Engineer: Which surface does the binder cover on this nicotianamine synthase protein from Anaerobranca? Here are the sequences.

Target: MDFWDICKTTNFFEKILVKVPLFSILYLLFYKKAVETEWEFAGLLTEDKVLFIGGGAIPYSAIILSNKVKHITVIDNDKKSVNLAKKIINYFRINNITINYENGQYVNPKDYDVIFLPLQAQPKNKILANIKSHCHENTKILMRIPKKAFTKFYTPIKDLAIKNYKEKAVNQLTYNKIIMFYPGDIKNE

Starting binder: MSEEEIEAALETLKRAADEGDPDAFLAAMEEFGESLDEDEEEEEEDEEEVTPRVARLVLRLVYQ

The predicted pose of the binder on its target:
């Protein structure tokens, strides 16, 4: 039985992960390879400043990437998620991750080299509009693309006016692809 | 569990993750959690909680 098939019975697994942060921490070992693939695909540099929009209560990607870049800012518009993420970062004693309670539609995205959009970054069209209006032209934008089974919950890429992008296959629970583009690749309408 | 025992258990988890064997990873994760539950005793005031200790050991493996 595939681990990902087991994860489709997620109510039990989520109860364990949410109530016992330990299992969430252990999951980093499994998640590491996917995040490293994304890092290599994007060509992230040790001097890069990264903005992660919608990091959630367990900012796995930020934790894994923190020793590969200069600084990571993680934002989330759910205060409970922010508070838990700060506690978890303290467990790891990581000092180059900042966790802020902010909305991706209105955050100032200027001065970041990379903006990372996980599946839960919503609403994507408004977040992308903010990026197009305010980011430098060379900012790399990374967006995870949901598996077909999860497109009911996440805006499909066809509804987002992105005209040019590179893509890479990534095998994870809820997504199977990451794309990279620049603010100039975002169309207005 | 001693730190050495924790590290050995974490290496087993890492091996399962690296090999792409999700059934083995899930089983090892559950067994690791059970081992820590068996060690849940009244802790001395000065002892650090096990979860932050495990987090730092996991991070060391992630950063290799």
């Amino acid at each position: 039985m595939d681990f990902w098939d087991i994860c489709k019975t997620t109510n039990f697994f989520e109860k364990i992960l949410v109530k016992v942060p330990l299992f969430s921490i252990l999951y980093l070992l499994f998640y590491k390879k996917a995040v490293e693939t994304e890092w290599e695909f994007a060509g992230l540099l040790t001097e890069d400043k990264v903005l992660f929009i919608g990091g959630g209560a367990i900012p796995y990607s930020a934790i894994i990437l923190s020793n590969k870049v200069k600084h990571i800012t993680v934002i989330d518009n759910d205060k409970k998620s922010v508070n838990l993420a700060k506690k978890i970062i303290n467990y790891f004693r990581i000092n180059n991750i900042t966790i802020n309670y902010e909305n991706g539609q209105y955050v100032n995205p200027k001065d970041y080299d990379v903006i990372f959009l996980p599946l839960q970054a919503q609403p994507k069209n408004k977040i992308l509009a903010n990026i197009k209006s305010h980011c430098h032209e060379n900012t790399k934008i990374l967006m995870r693309i949901p598996k077909k089974a999860f497109t009911k919950f996440y805006t499909p890429i066809k509804d987002l006016a992105i005209k040019n992008y590179k893509e890479k296959a990534v095998n994870q629970l809820t997504y199977n692809k990451i794309i990279m583009f620049y603010p100039g690749d975002i169309k207005n309408e | 569990m001693s730190e050495e025992e924790i590290e050995a258990a974490l290496e087993t988890l890492k091996r399962a993750a690296d090999e792409g064997d999700p059934d083995a990873f899930l089983a090892a994760m559950e067994e690791f959690g059970e081992s820590l539950d068996e060690d849940e005793e009244e802790e001395e005031e000065d002892e650090e909680e096990v979860t932050p200790r495990v987090a730092r050991l996991v991070l060391r493996l992630v950063y290799q």

Analyst: It covers a largely hydrophobic, helical patch running from the target's L22 to F30, along with Y91, F92 and a more polar edge around S66 and N67. The binder is a 64-residue minibinder with three helices. Every structure here is computed, and so is every verdict on binding; nothing is measured. Each mutant is compared with the reference, the best design so far.

Engineer: If M29→F/P52→K/L59→R goes into the starting binder, what happens to binding?

Analyst: Predicted binding drops sharply, and the mutant has no reliable placement on the target. Originally, the binder's M29 rests against the target's F23 and L26, its P52 against Y91, and its L59 against F92. Putting charges beside aromatic rings while enlarging another contact residue may disrupt the fit, but no single mutation can be blamed.

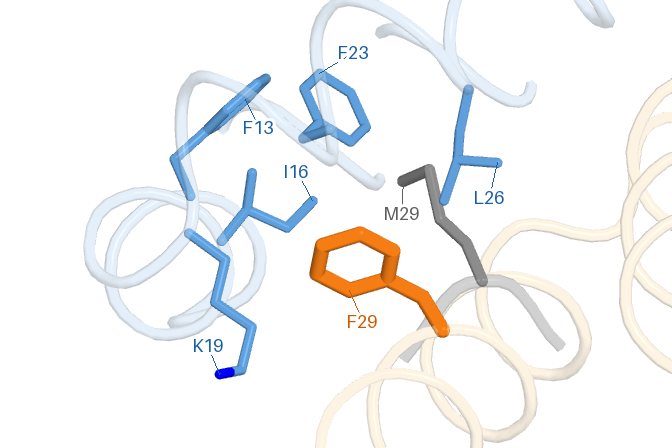
M29→F near the target's F23 and L26, with the old side chain gray, the new one orange and target residues blue. In every panel, a dashed line is a polar contact in that particular model; the discussion ignores those that don't recur across predictions.

Engineer: Is L59→F alone expected to enhance or reduce affinity?

Analyst: It is expected to reduce it greatly, again with no trustworthy bound arrangement. Leucine at this spot in the binder's third helix lies against the target's F92. Phenylalanine is also hydrophobic, so its larger, rigid ring is the likelier problem.

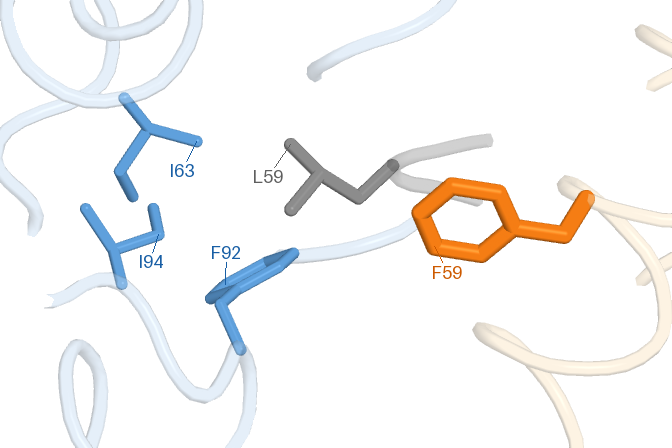
L59→F overlaid on the earlier design's pose, near the target's I63, F92 and I94.

Engineer: Could G33→A cost the binder some of its grip?

Analyst: No, the predicted grip tightens, and this becomes the reference. Glycine in the binder's second helix only grazes the target's F23, whereas alanine's methyl group settles against it. The binder's L13 also picks up the target's L29. Alanine probably fills a small gap, and it generally stabilizes helices better than glycine.

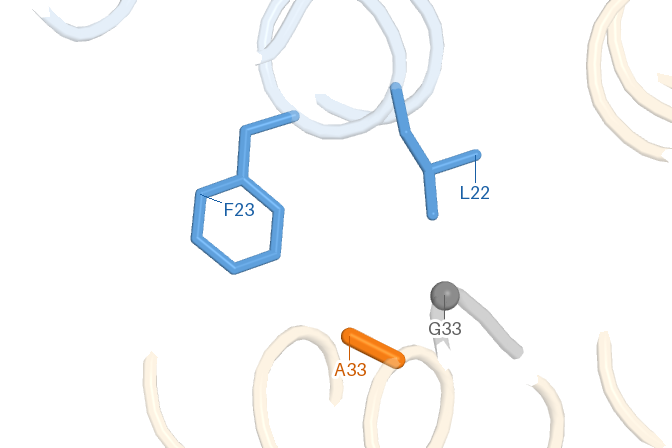
G33→A beside the target's L22 and F23.

Engineer: Does the binder bind better with A17→L?

Analyst: No, it is predicted to be far worse, and no dependable complex emerges. A17, in the binder's first helix, sits against the target's L29 and F30. If even a methyl group reaches them, there may be no room for leucine.

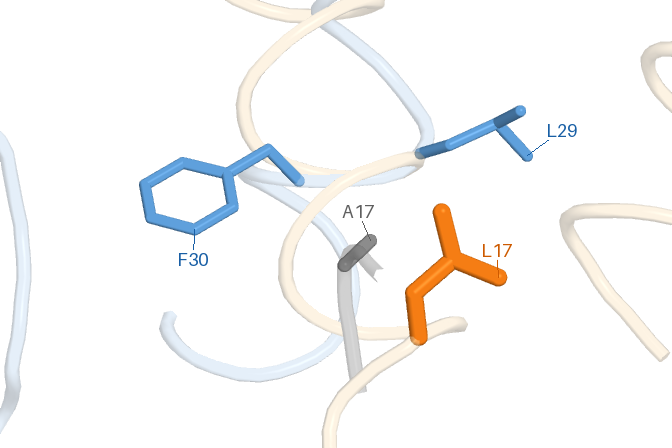
A17→L overlaid on the earlier design's pose, beside the target's L29 and F30.

Engineer: Would Y63→F be a gain or a loss?

Analyst: A predicted loss. Near the end of the binder's third helix, Y63 hydrogen-bonds to the target's S66 and the backbone of its I63, and contacts I64 and N67. Phenylalanine lies against the target's I63 and I64 but, lacking the hydroxyl, makes neither bond. That suggests the polar contacts matter.

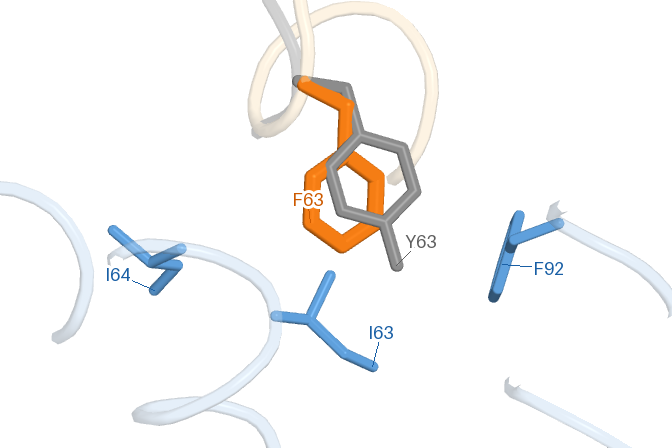
Y63→F near the target's I63, I64 and F92, with the old binder overlaid on the new pose.

Engineer: Suppose Y63→H were introduced instead. What would happen to binding?

Analyst: It would likely improve, so the reference now carries G33→A/Y63→H. Histidine keeps both of tyrosine's hydrogen bonds and its contact with the target's N67, and adds a backbone hydrogen bond with that residue. A smaller polar ring seems to suit this edge, even though the binder's G20 loses a backbone hydrogen bond with the target's N171.

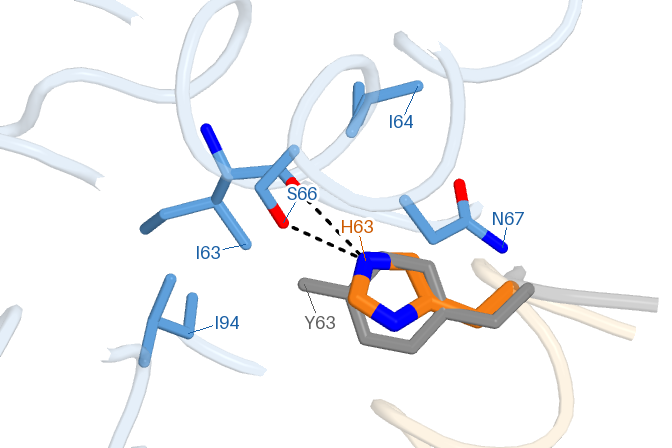
Y63→H among the target's I63, I64, S66, N67 and I94.

Engineer: What happens to binding with D18→R?

Analyst: Computed binding falls steeply, leaving the binder without a convincing position. D18, in its first helix, only brushes the target's K33. Swapping a negative charge for a positive one beside a lysine could cause repulsion, although so light a contact hardly explains the size of the loss.

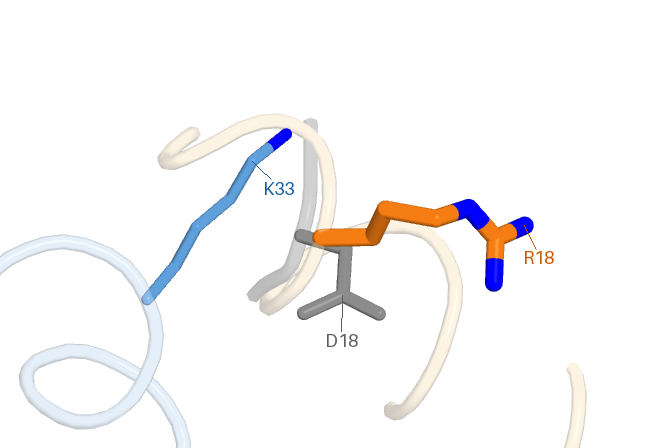
D18→R overlaid on the earlier design's pose, near the target's K33.

Engineer: Should we expect Q64→W to raise or lower affinity?

Analyst: The expectation is much lower affinity. The binder's terminal Q64 lies just within reach of the target's K32 and E36, while tryptophan only skims K32. A large hydrophobic ring may be poorly suited to this charged rim, but the contacts say little more.

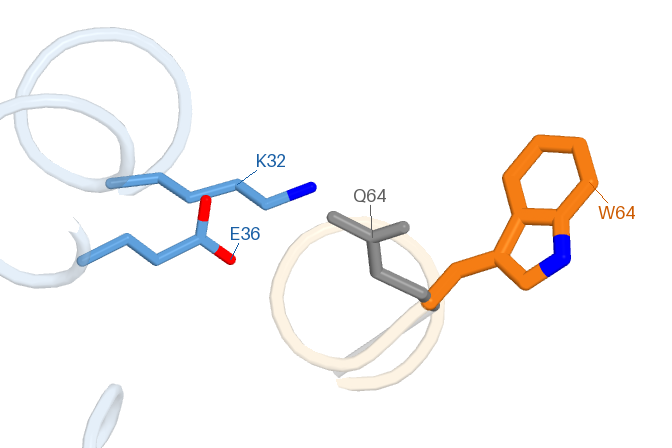
Q64→W near the target's K32 and E36.

Engineer: Could H63→T loosen the binder's hold?

Analyst: Yes, the modelled hold loosens greatly. Threonine merely touches the target's I63, giving up histidine's hydrogen bonds with I63, S66 and N67. Elsewhere, the binder's P22 and L36 lose the target's L173 and L22, respectively. Taken with the phenylalanine result, this suggests the position needs both a polar group and the reach to deliver it.

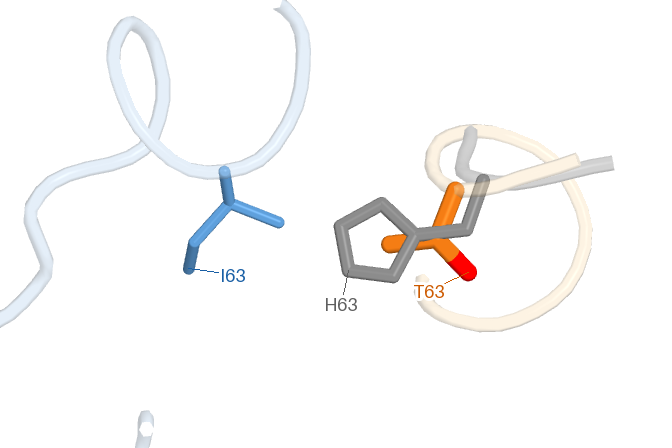
H63→T beside the target's I63, with the old binder overlaid on the new pose.

Engineer: Is binding any better with T51→I/P52→N/L61→I?

Analyst: Yes, it is predicted to be better, and all three third-helix mutations join the reference. Proline at binder position 52 scarcely meets the target's Y91, whereas asparagine lies against it and forms a hydrogen bond. The binder's I51 stays as marginal to the target's I25 and Y91 as threonine is, and its I61 preserves leucine's contact with the target's L29. The binder's D18 also closes in on the target's K33. The new bond is a plausible contributor, but the mutations come together, so none can take the credit.

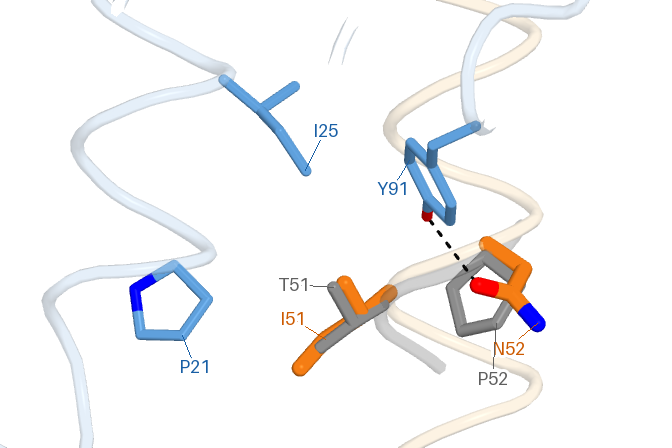
T51→I/P52→N near the target's P21, I25 and Y91.

Engineer: Would L13→A/M29→H/R56→H count as a gain or a loss?

Analyst: A large loss, by prediction. The binder's L13 presses on the target's L26 and L29, which alanine barely reaches. Histidine at binder position 29 keeps methionine's contacts with the target's F23 and L26 but trades Y27 for L22. Neither residue at binder position 56 makes a lasting contact. Thinner packing and added polarity on the hydrophobic patch could both contribute.

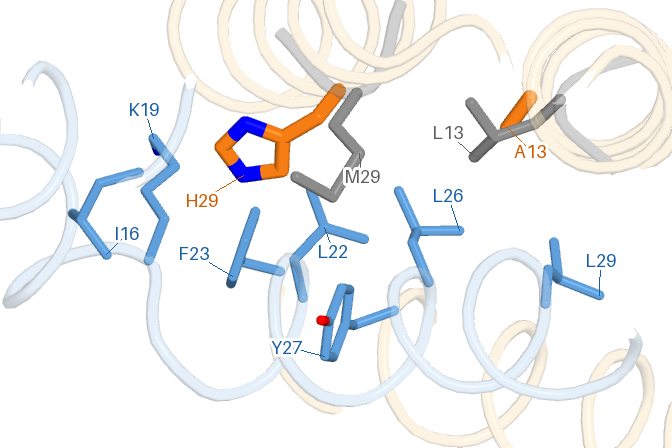
L13→A/M29→H against target residues including L22, F23, L26, Y27 and L29.

Engineer: Suppose the binder carried G20→R/M29→L/L59→M. How would it fare?

Analyst: Its binding would probably weaken a great deal, despite new contacts. The binder's loop residue G20 hardly touches the target, while arginine hydrogen-bonds to the target's Q172 and the backbones of F30 and N171. Leucine at binder position 29 retains the target's F23, L26 and Y27, and methionine at 59 adds I94 to F92. However, the binder's N52 loses its bond to the target's Y91, and its K14 and E30 lose contact with K32 and F23, respectively. Removing glycine might strain the loop, but the cause is unresolved.

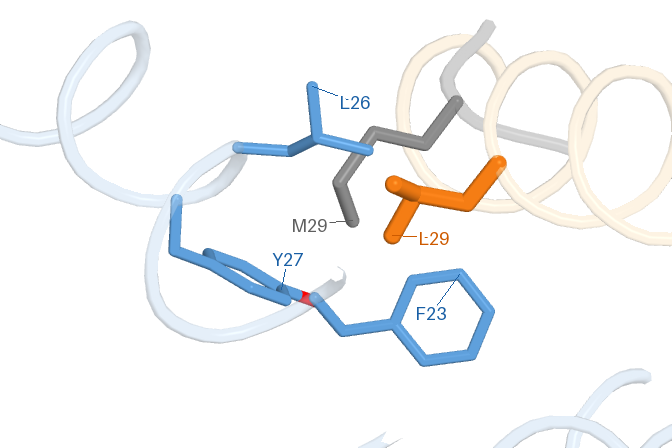
M29→L beside the target's F23, L26 and Y27.

Engineer: What does M29→H do to binding on its own?

Analyst: Predicted binding decreases markedly. Histidine still meets the target's F23 and L26 but misses Y27, and the binder's L13 loses the target's L29. The ring that suits the polar edge seems a poor substitute for flexible, nonpolar methionine in this hydrophobic patch.

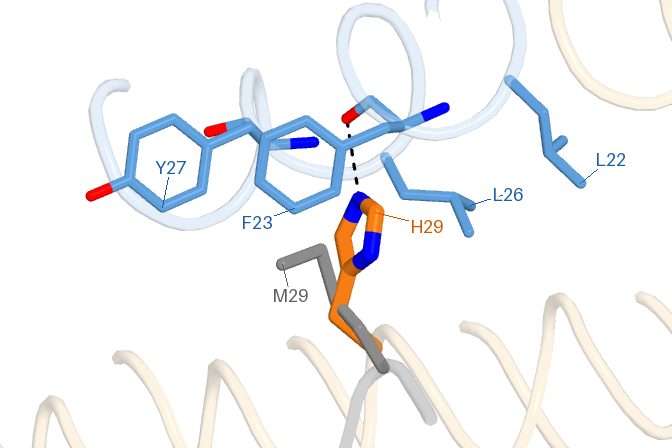
M29→H near the target's L22, F23, L26 and Y27.

Engineer: Is M29→Q expected to be affinity-enhancing or affinity-reducing?

Analyst: It is expected to be strongly reducing. Glutamine keeps the target's F23 and L26 and even hydrogen-bonds to the backbone of F23. Yet it too misses Y27, and the binder's N52 loses its bond to the target's Y91. Since glutamine resembles methionine in length and flexibility, the cost of burying a polar amide is a reasonable explanation.

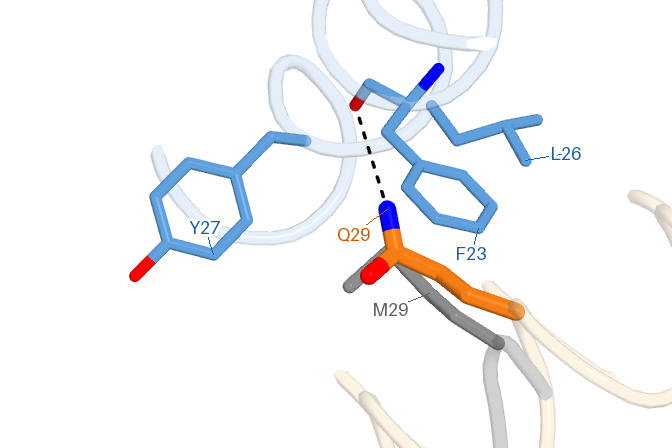
M29→Q beside the target's F23, L26 and Y27.

Engineer: Could R56→H alone cost the binder any grip?

Analyst: Yes, the predicted grip loosens, so the reference stands. In this background, neither arginine nor histidine at this third-helix position has a consistent partner on the target, so the contacts don't explain the loss.

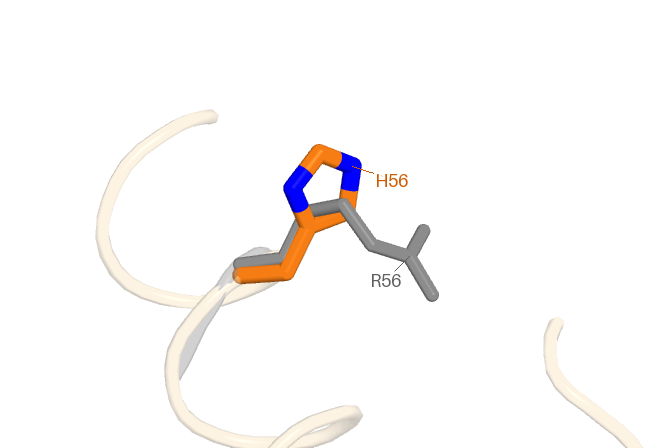
R56→H, with no target residue close enough to be drawn.

Engineer: Which design comes out best overall?

Analyst: The one carrying G33→A/T51→I/P52→N/L61→I/Y63→H. It is predicted to bind far better than the starting binder, and its interface is modelled with confidence.

Final binder: MSEEEIEAALETLKRAADEGDPDAFLAAMEEFAESLDEDEEEEEEDEEEVINRVARLVLRIVHQ

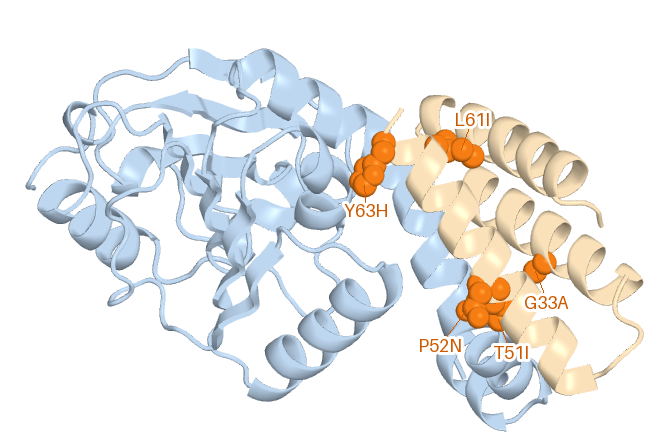
The whole final complex, with the target pale blue, the binder pale orange and side chains that differ from the start as orange spheres.

Engineer: So what does this target want from a binder?

Analyst: The predictions favor a close nonpolar fit over the target's L22 to F30, supplied by the binder's L13, F25, M29, F32, L36, V54, A55, V58, I61 and V62. They favor methionine at binder position 29, alanine at 17 and 33, and leucine at 59, against the target's F92. At the edge, they favor histidine at binder position 63, bonding with the target's I63, S66 and N67. The binder's N52 bonds with the target's Y91, though its benefit is seen only alongside I51 and I61.

On the binder, they argue against extra bulk at 17 and 59, polar side chains at 29, and a residue at 63 that is too short or cannot hydrogen-bond. They also favor keeping D18, R56 and Q64 over the replacements tried, despite their modest or absent contacts. A new hydrogen bond does not guarantee better predicted binding, particularly when the surrounding packing suffers.